Client: How does a small protein hold on to a surface crowded with arginines, where nonpolar patches lie beside exposed loop backbone? My target is a flavin reductase like domain-containing protein from Pseudomonadota.

Target sequence: MSAPAIDRRELRRTLACFPTGVTVVTAVAPNGEYVGLTVNSFNSLSLDPPLVLWSLTSASRSLAAFEQAKHFAVNILADEQVEISRLFSSRATRKFTGLELKPGIGGAPLIAGCAAYIECRIYSRQRGGDHMLFIGEVERHRASSKRPLVFVHGRYVSGPVP

Starting minibinder: QDYKTLEVGDKVYEIVEKYLDENAGKDKDVKDMDELANKIKKKFKGQLSDKYFDDYVSLAFFYLNQ

Modelled complex:
């Protein structure tokens, strides 16, 4: 008898039990347009050198822009920013219109009001099955006093005060 | 109740996946997500609370685009 294949629905349900922060990863494409996407695949990787990681489906319309960018910014969302998370999870064509932005390293836009920011240059990229893994070397970072946005069991929850 | 909640969640995921396939290349924003959530809420009326359906739609969009 053969071993059964892993059911994707069951795996997603198990993964949803793991609490994460919520981030919008931003960059600027070679044509000068901003790109951004909500992900919860962000994590630390190394302190020396200072590295972080996140991943993106190879089917994403944003893949080419992130692959060509030399920098990206990790906008760690605050608990009042659920609507920003929803916007950057949508397929809206103009996600940055009406947002208050500040320029980041390499021109990557920083979304105002976040709990923290981690700004990176590309360190490496690697395919991981149906996703591309992005590793960034941290160039600048800062945290605020805001409550972070948490995602667990498919729900948004407020994190604690710092 | 847990397996019923999971069963509805899987069906919501499939509906959102089909929606994205049918609307490939179209501009779909938060308003369109809310419209879809309302349609799903009508489809499964009485099976779970309204809050769960909004969360399930957001969950599906969250994972299908990253």
């Amino acid at each position: 008898m053969s071993a059964p294949a892993i059911d994707r629905r069951e795996l997603r349900r198990t993964l949803a039990c793991f609490p994460t922060g919520v981030t919008v990863v931003t960059a600027v494409a070679p044509n000068g347009e901003y790109v951004g996407l909500t992900v919860n695949s962000f994590n630390s990787l190394s302190l020396d050198p200072p590295l972080v990681l996140w991943s993106l489906t190879s089917a994403s319309r944003s893949l080419a822009a992130f692959e060509q960018a030399k920098h990206f910014a990790v906008n760690i969302l605050a608990d009042e920013q659920v609507e920003i998370s929803r916007l950057f999870s949508s397929r809206a064509t103009r996600k940055f219109t009406g947002l208050e932005l500040k320029p980041g390293i390499g021109g990557a836009p920083l979304i105002a009001g976040c709990a923290a920011y981690i700004e990176c240059r590309i360190y490496s990229r690697q395919r991981g099955g149906d996703h591309m893994l992005f590793i960034g070397e941290v160039e600048r970072h800062r945290a605020s006093s805001k409550r972070p946005l948490v995602f667990v069991h498919g729900r948004y929850v407020s994190g604690p005060v710092p | 109740q847990d397996y019923k909640t999971l069963e509805v969640g899987d069906k919501v995921y499939e509906i959102v996946e089909k929606y994205l396939d049918e609307n490939a290349g179209k501009d779909k924003d938060v308003k369109d997500m809310d419209e879809l959530a309302n349609k799903i809420k009508k489809k499964f009326k009485g099976q779970l609370s309204d809050k769960y359906f909004d969360d399930y739609v957001s969950l599906a969009f969250f994972y299908l685009n990253q």

Consultant: It has to balance charge pairing, packing and hydrogen bonds. Every structure and binding effect here is computed, not measured. Each step mutates the binder and is compared with the reference, the best design so far.

Client: Take D29→Q, where the loop aspartate rests against target A92. True or false: the variant is predicted to bind less tightly than the start.

Consultant: True. No reliable bound arrangement emerges, so contacts cannot explain it. Perhaps this loop needs a short side chain to hold its shape.

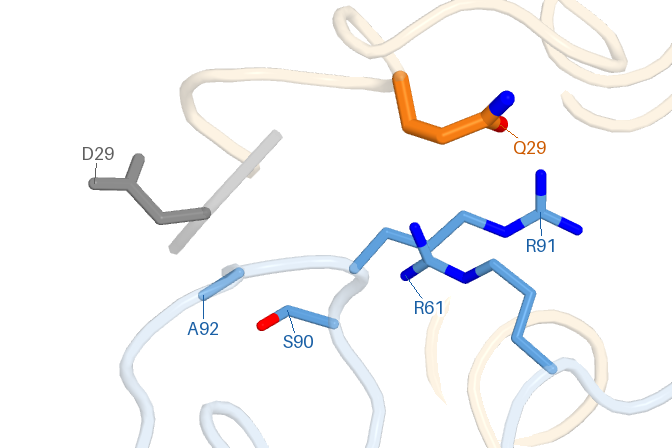
D29→Q laid onto the earlier pose near target S90, R91 and A92, with the old side chain gray, the new one orange and target residues blue. Throughout, dashed lines are the polar contacts of just the one model drawn; only those that persist from model to model count as bonds in the text.

Client: Is K26→D with Q66→T likely to harm binding? K26 grazes target R91, while Q66 packs against target V39 and hydrogen-bonds with N40, T57 and H131.

Consultant: Yes, likely harmful. The binder's placement becomes uncertain, and neither mutation can be blamed alone.

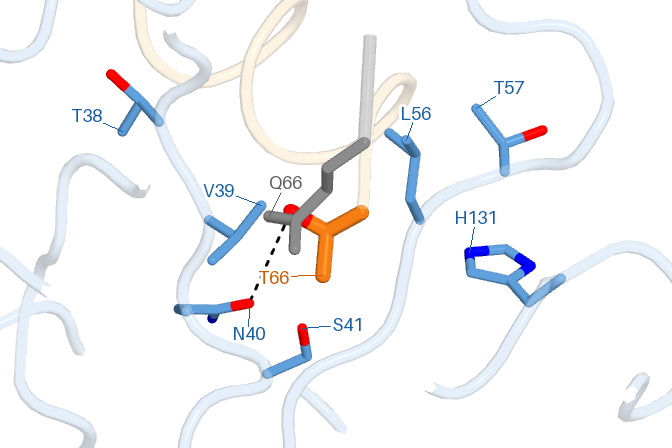
Q66→T near target V39, N40, T57 and H131.

Client: L59, in the third helix, lies against target F151 and G154. Which is predicted to bind more tightly, L59→Y or the reference?

Consultant: The variant, by far, and it becomes the reference. Y59 packs against target F151, and its aromatic ring may cover that phenylalanine better. Elsewhere, target R12 gains a salt bridge with binder D10 and loses its hydrogen bond with binder Y13.

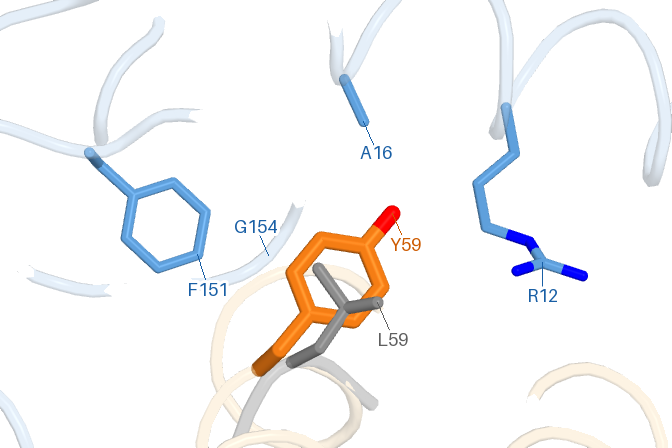
L59→Y near target F151 and G154.

Client: K28 pairs its backbone with that of target R91 and A92. Would K28→E lose grip?

Consultant: Yes, its predicted grip loosens, although E28 keeps the pairing and adds a salt bridge to target R91. Other contacts form too, but binder D27 loses its hydrogen bond to target T93's backbone, and binder N65 its bond to R91. Those losses may outweigh an attractive charge pair.

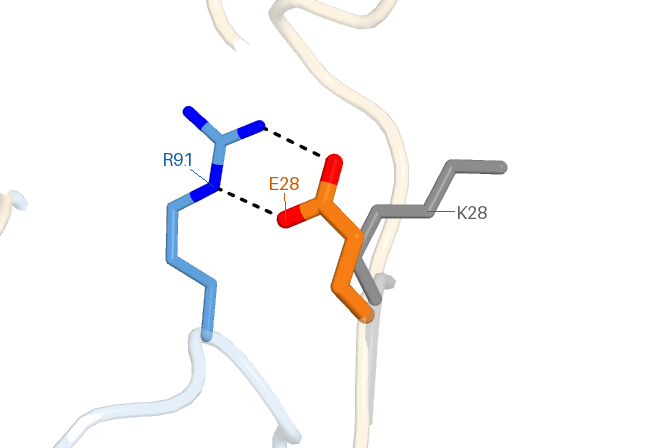
K28→E beside target R91.

Client: What would you expect from Y52→Q with Q66→T? Y52 leans on target R155, and Q66 hydrogen-bonds to both the side chain and backbone of target N40.

Consultant: Expect weaker binding, likely. Q52 hardly reaches R155, and T66 keeps its backbone bonds but loses those to N40. Either loss could matter.

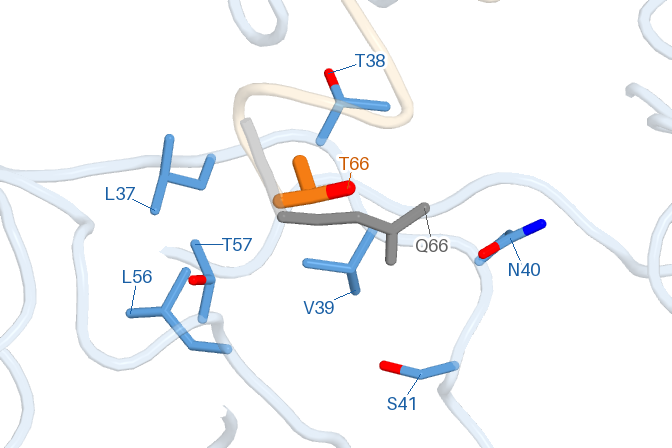
Q66→T near target V39, N40 and T57.

Client: Q66→M alone replaces that same partner of target N40. True or false: predicted binding is weaker.

Consultant: True. M66 touches N40, but the position's hydrogen bonds vanish. Methionine is similar in size, so glutamine's amide seems to be what counts.

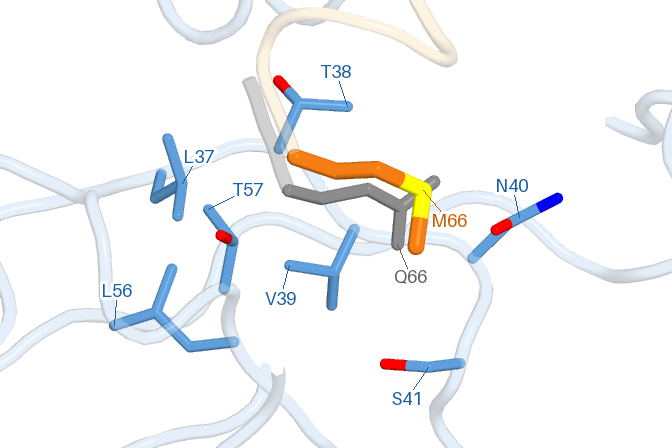
Q66→M near target V39, N40 and T57.

Client: Is K28→L with Y63→Q likely to be harmful? K28 has its backbone pairing with target R91 and A92, and Y63 rests on target R12.

Consultant: No, likely beneficial, and both enter the reference. L28 keeps the pairing and packs against R91, plausibly along its nonpolar stem. Q63 brushes target N40, and binder Q66 gains a hydrogen bond to target S41. The credit cannot be divided.

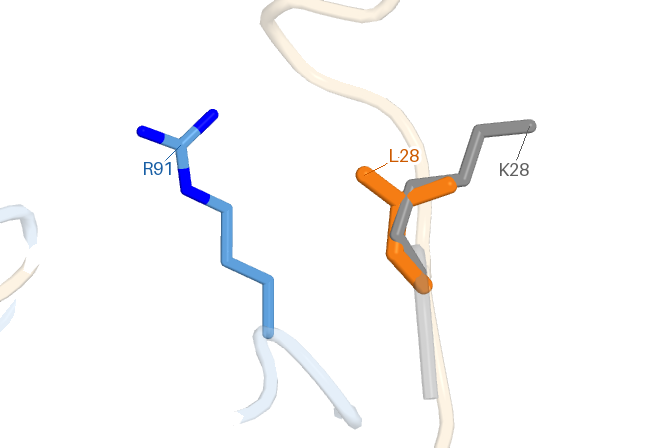
K28→L beside target R91.

Client: E14, in the first helix, forms a salt bridge with target R9. Which should bind more tightly, E14→D or the reference?

Consultant: Neither; they look equivalent in the predictions, so E14 stays. The shorter acid still reaches R9.

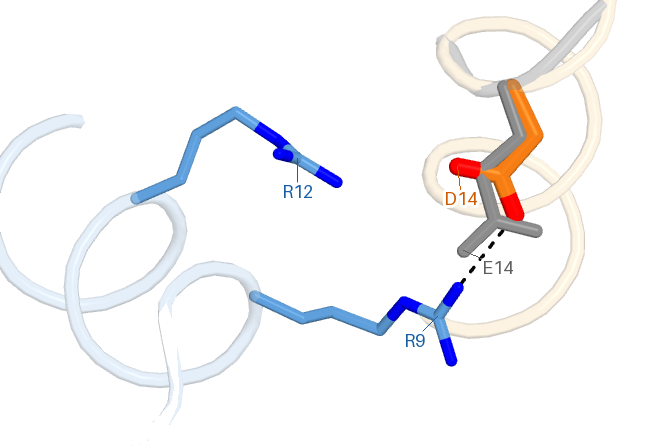
E14→D near target R9 and R12.

Client: Y13 sits against target R12, and Y59 against target F151. Would Y13→Q with Y59→I lose grip?

Consultant: Yes, its modelled grip loosens. Q13 only skims target R9 and R12, and binder D10 loses its bridge to R12, though binder E17 gains one. I59 contacts target F151 and G154 as leucine does. Losing either aromatic ring could be responsible.

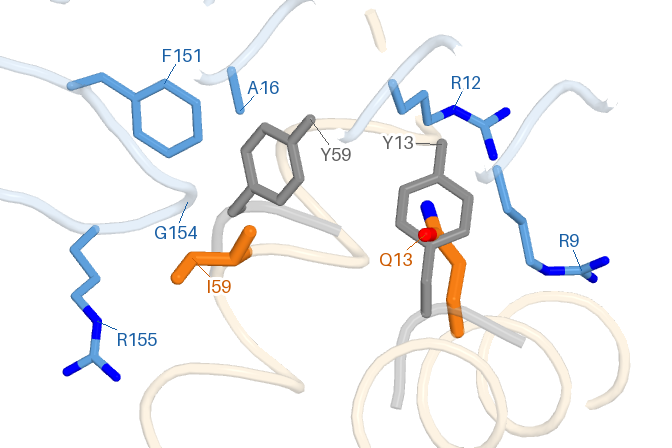
Y13→Q and Y59→I near target R9, R12, F151 and G154.

Client: N65, ending the third helix, hydrogen-bonds to target R91 and the backbone of S89. What would you expect from N65→K?

Consultant: Probably weaker binding. K65 loses both bonds, and binder Q66 loses its bonds to target N40. A long, positive side chain seems ill suited beside R91.

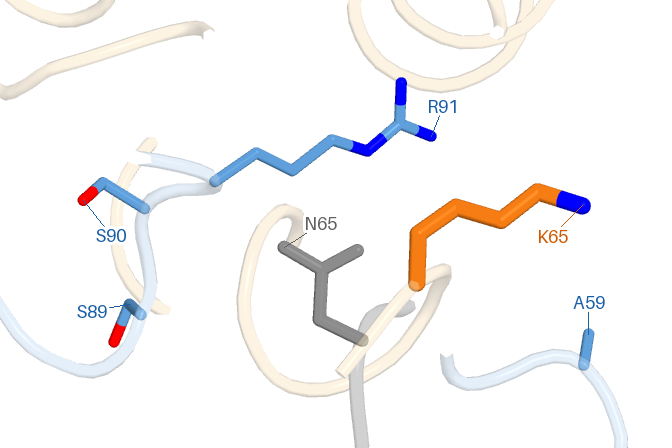
N65→K near target S89, S90 and R91.

Client: Consider M33→R with F62→L. M33 contacts target R86 and S90; F62 contacts target T38, N40, S89 and F151. True or false: the pair binds less tightly.

Consultant: False; predicted binding is roughly equal, and neither is kept. R33 hydrogen-bonds to target R86's backbone but brings like charges together, while L62 retains the contacts except S89. Opposing effects may cancel.

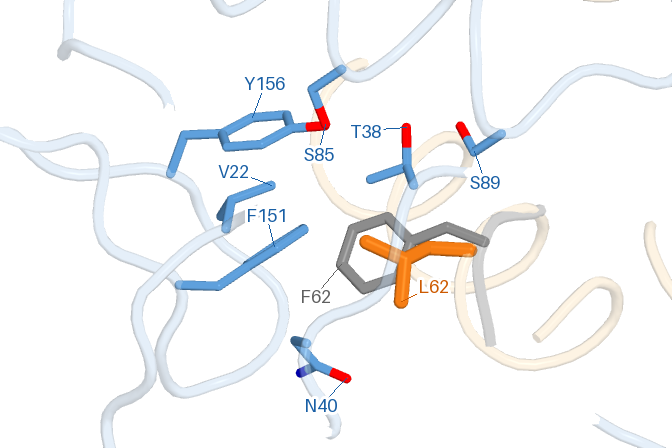
F62→L near target T38, N40, S89 and F151.

Client: Is F62→T likely to be harmful? It removes that third-helix ring from target T38, N40, S89 and F151.

Consultant: No, likely beneficial, and it joins the reference. T62 still touches T38 and F151. Binder S58 trades a hydrogen bond with target R86 for one with Y156, and binder Y59 reaches target G154. A smaller side chain may let the helix settle better.

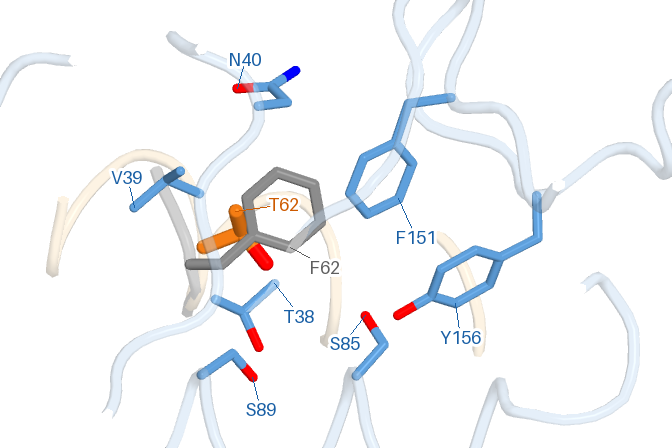
F62→T near target T38, F151 and Y156.

Client: E14→Q neutralizes the acid paired with target R9. Which binds more tightly, variant or reference?

Consultant: Neither, by prediction, so the reference stands. Q14 makes no lasting target contact, which suggests this salt bridge contributes little.

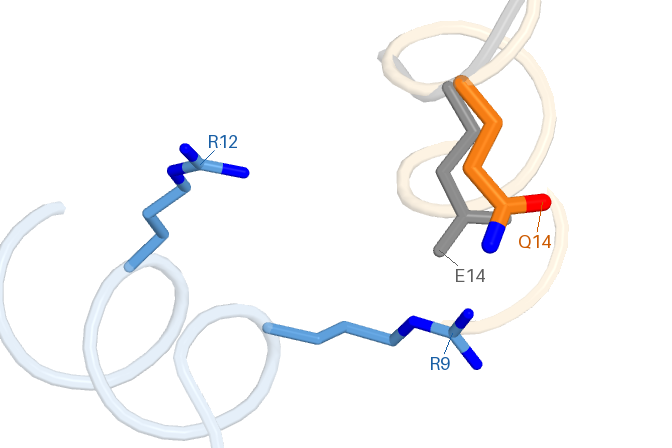
E14→Q near target R9 and R12.

Client: Would M33→Q with N65→Y lose grip? M33 lies against target R86 and S90, and N65 hydrogen-bonds to target S89 and R91.

Consultant: Yes, its grip is expected to loosen. Q33 bonds to S89's backbone, while Y65 lies along target S89, S90 and R91 without hydrogen bonds. Binder L20 also lets go of R91. The ring may crowd this loop, though either mutation could contribute.

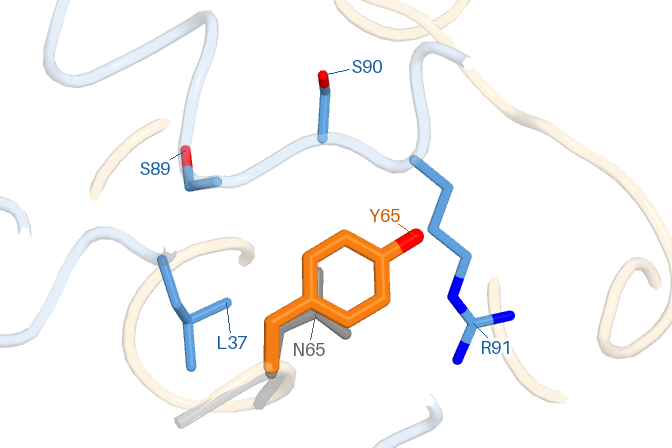
N65→Y near target S89, S90 and R91.

Client: What would you expect from M33→R alone, replacing that second-helix contact with target R86 and S90?

Consultant: Expect weaker binding. R33 presses its positive charge close to R86, and binder V30 loses contact with that arginine. Repulsion is a plausible cause. F62→L may offset it in the earlier pair, though the reference differs there.

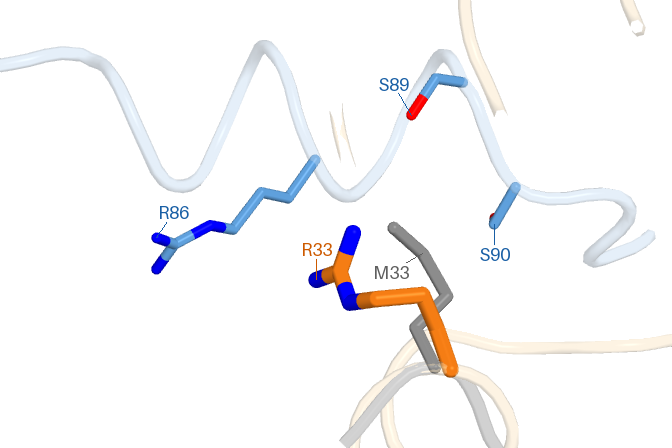
M33→R near target R86, S89 and S90.

Client: Take E17→D with V30→Y. E17 grazes target R8, and V30 nestles against target R86 and L87. True or false: predicted binding weakens.

Consultant: True. D17 has no stable contact. Y30 hydrogen-bonds to target E83 and R86 but leaves L87. The lost nonpolar fit may outweigh the new bonds, though neither mutation is isolated.

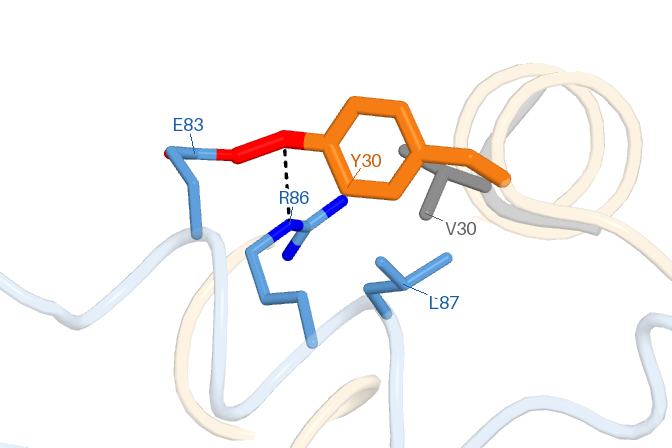
V30→Y near target E83, R86 and L87.

Client: Is Q1→T with D29→N likely to be harmful? Q1 has no steady partner, and D29 now only brushes target S90 and A92.

Consultant: No, likely neutral, and neither is carried forward. T1 stays free, and N29 makes the same light contacts. Size may matter more than charge at binder position 29.

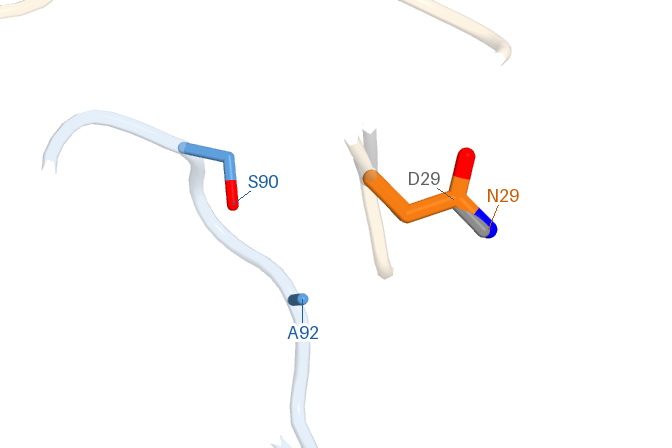
D29→N near target S90 and A92.

Client: E14 still pairs with target R9. Compare E14→D with the current reference: which binds more tightly?

Consultant: Neither; the predictions look equivalent. D14 keeps the salt bridge at what appears to be a tolerant position, and E14 stays.

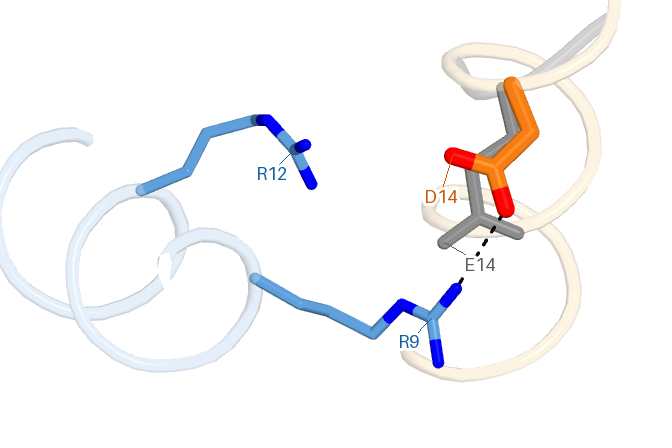
E14→D beside target R9 and R12.

Client: Which design is best overall?

Consultant: The one carrying K28→L, L59→Y, F62→T and Y63→Q. It is predicted to bind far better than the start, with a confidently modelled interface.

Its sequence: QDYKTLEVGDKVYEIVEKYLDENAGKDLDVKDMDELANKIKKKFKGQLSDKYFDDYVSYAFTQLNQ

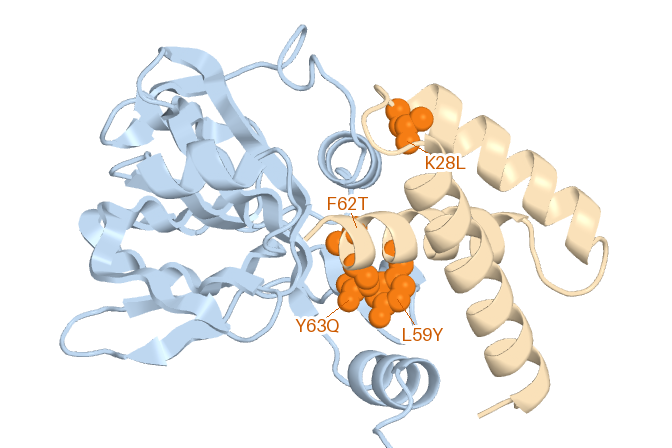
The final complex, with the target pale blue, the binder pale orange and side chains that differ from the start as orange spheres.

Client: So what does this target want from a binder?

Consultant: On the binder's third helix, the predictions favor tyrosine at 59 against target F151 and a compact threonine at 62. They also favor amides: binder N65 for target S89 and R91, and binder Q66 for target N40. Binder Q63 also bonds to N40 in the final model, but is favored only jointly with L28, which lies against target R91.

Nonpolar binder V30 and M33 suit the patch around target R86. Binder acids D10 and D34 pair with target arginines, though no step tests them, while the charge at binder position 14 looks optional.

The predictions argue against positive side chains at binder positions 33 and 65, glutamate at 28, glutamine at 29, and giving up the amide at 66. Even among so many arginines, a new salt bridge is no sure gain when existing hydrogen bonds are lost with it.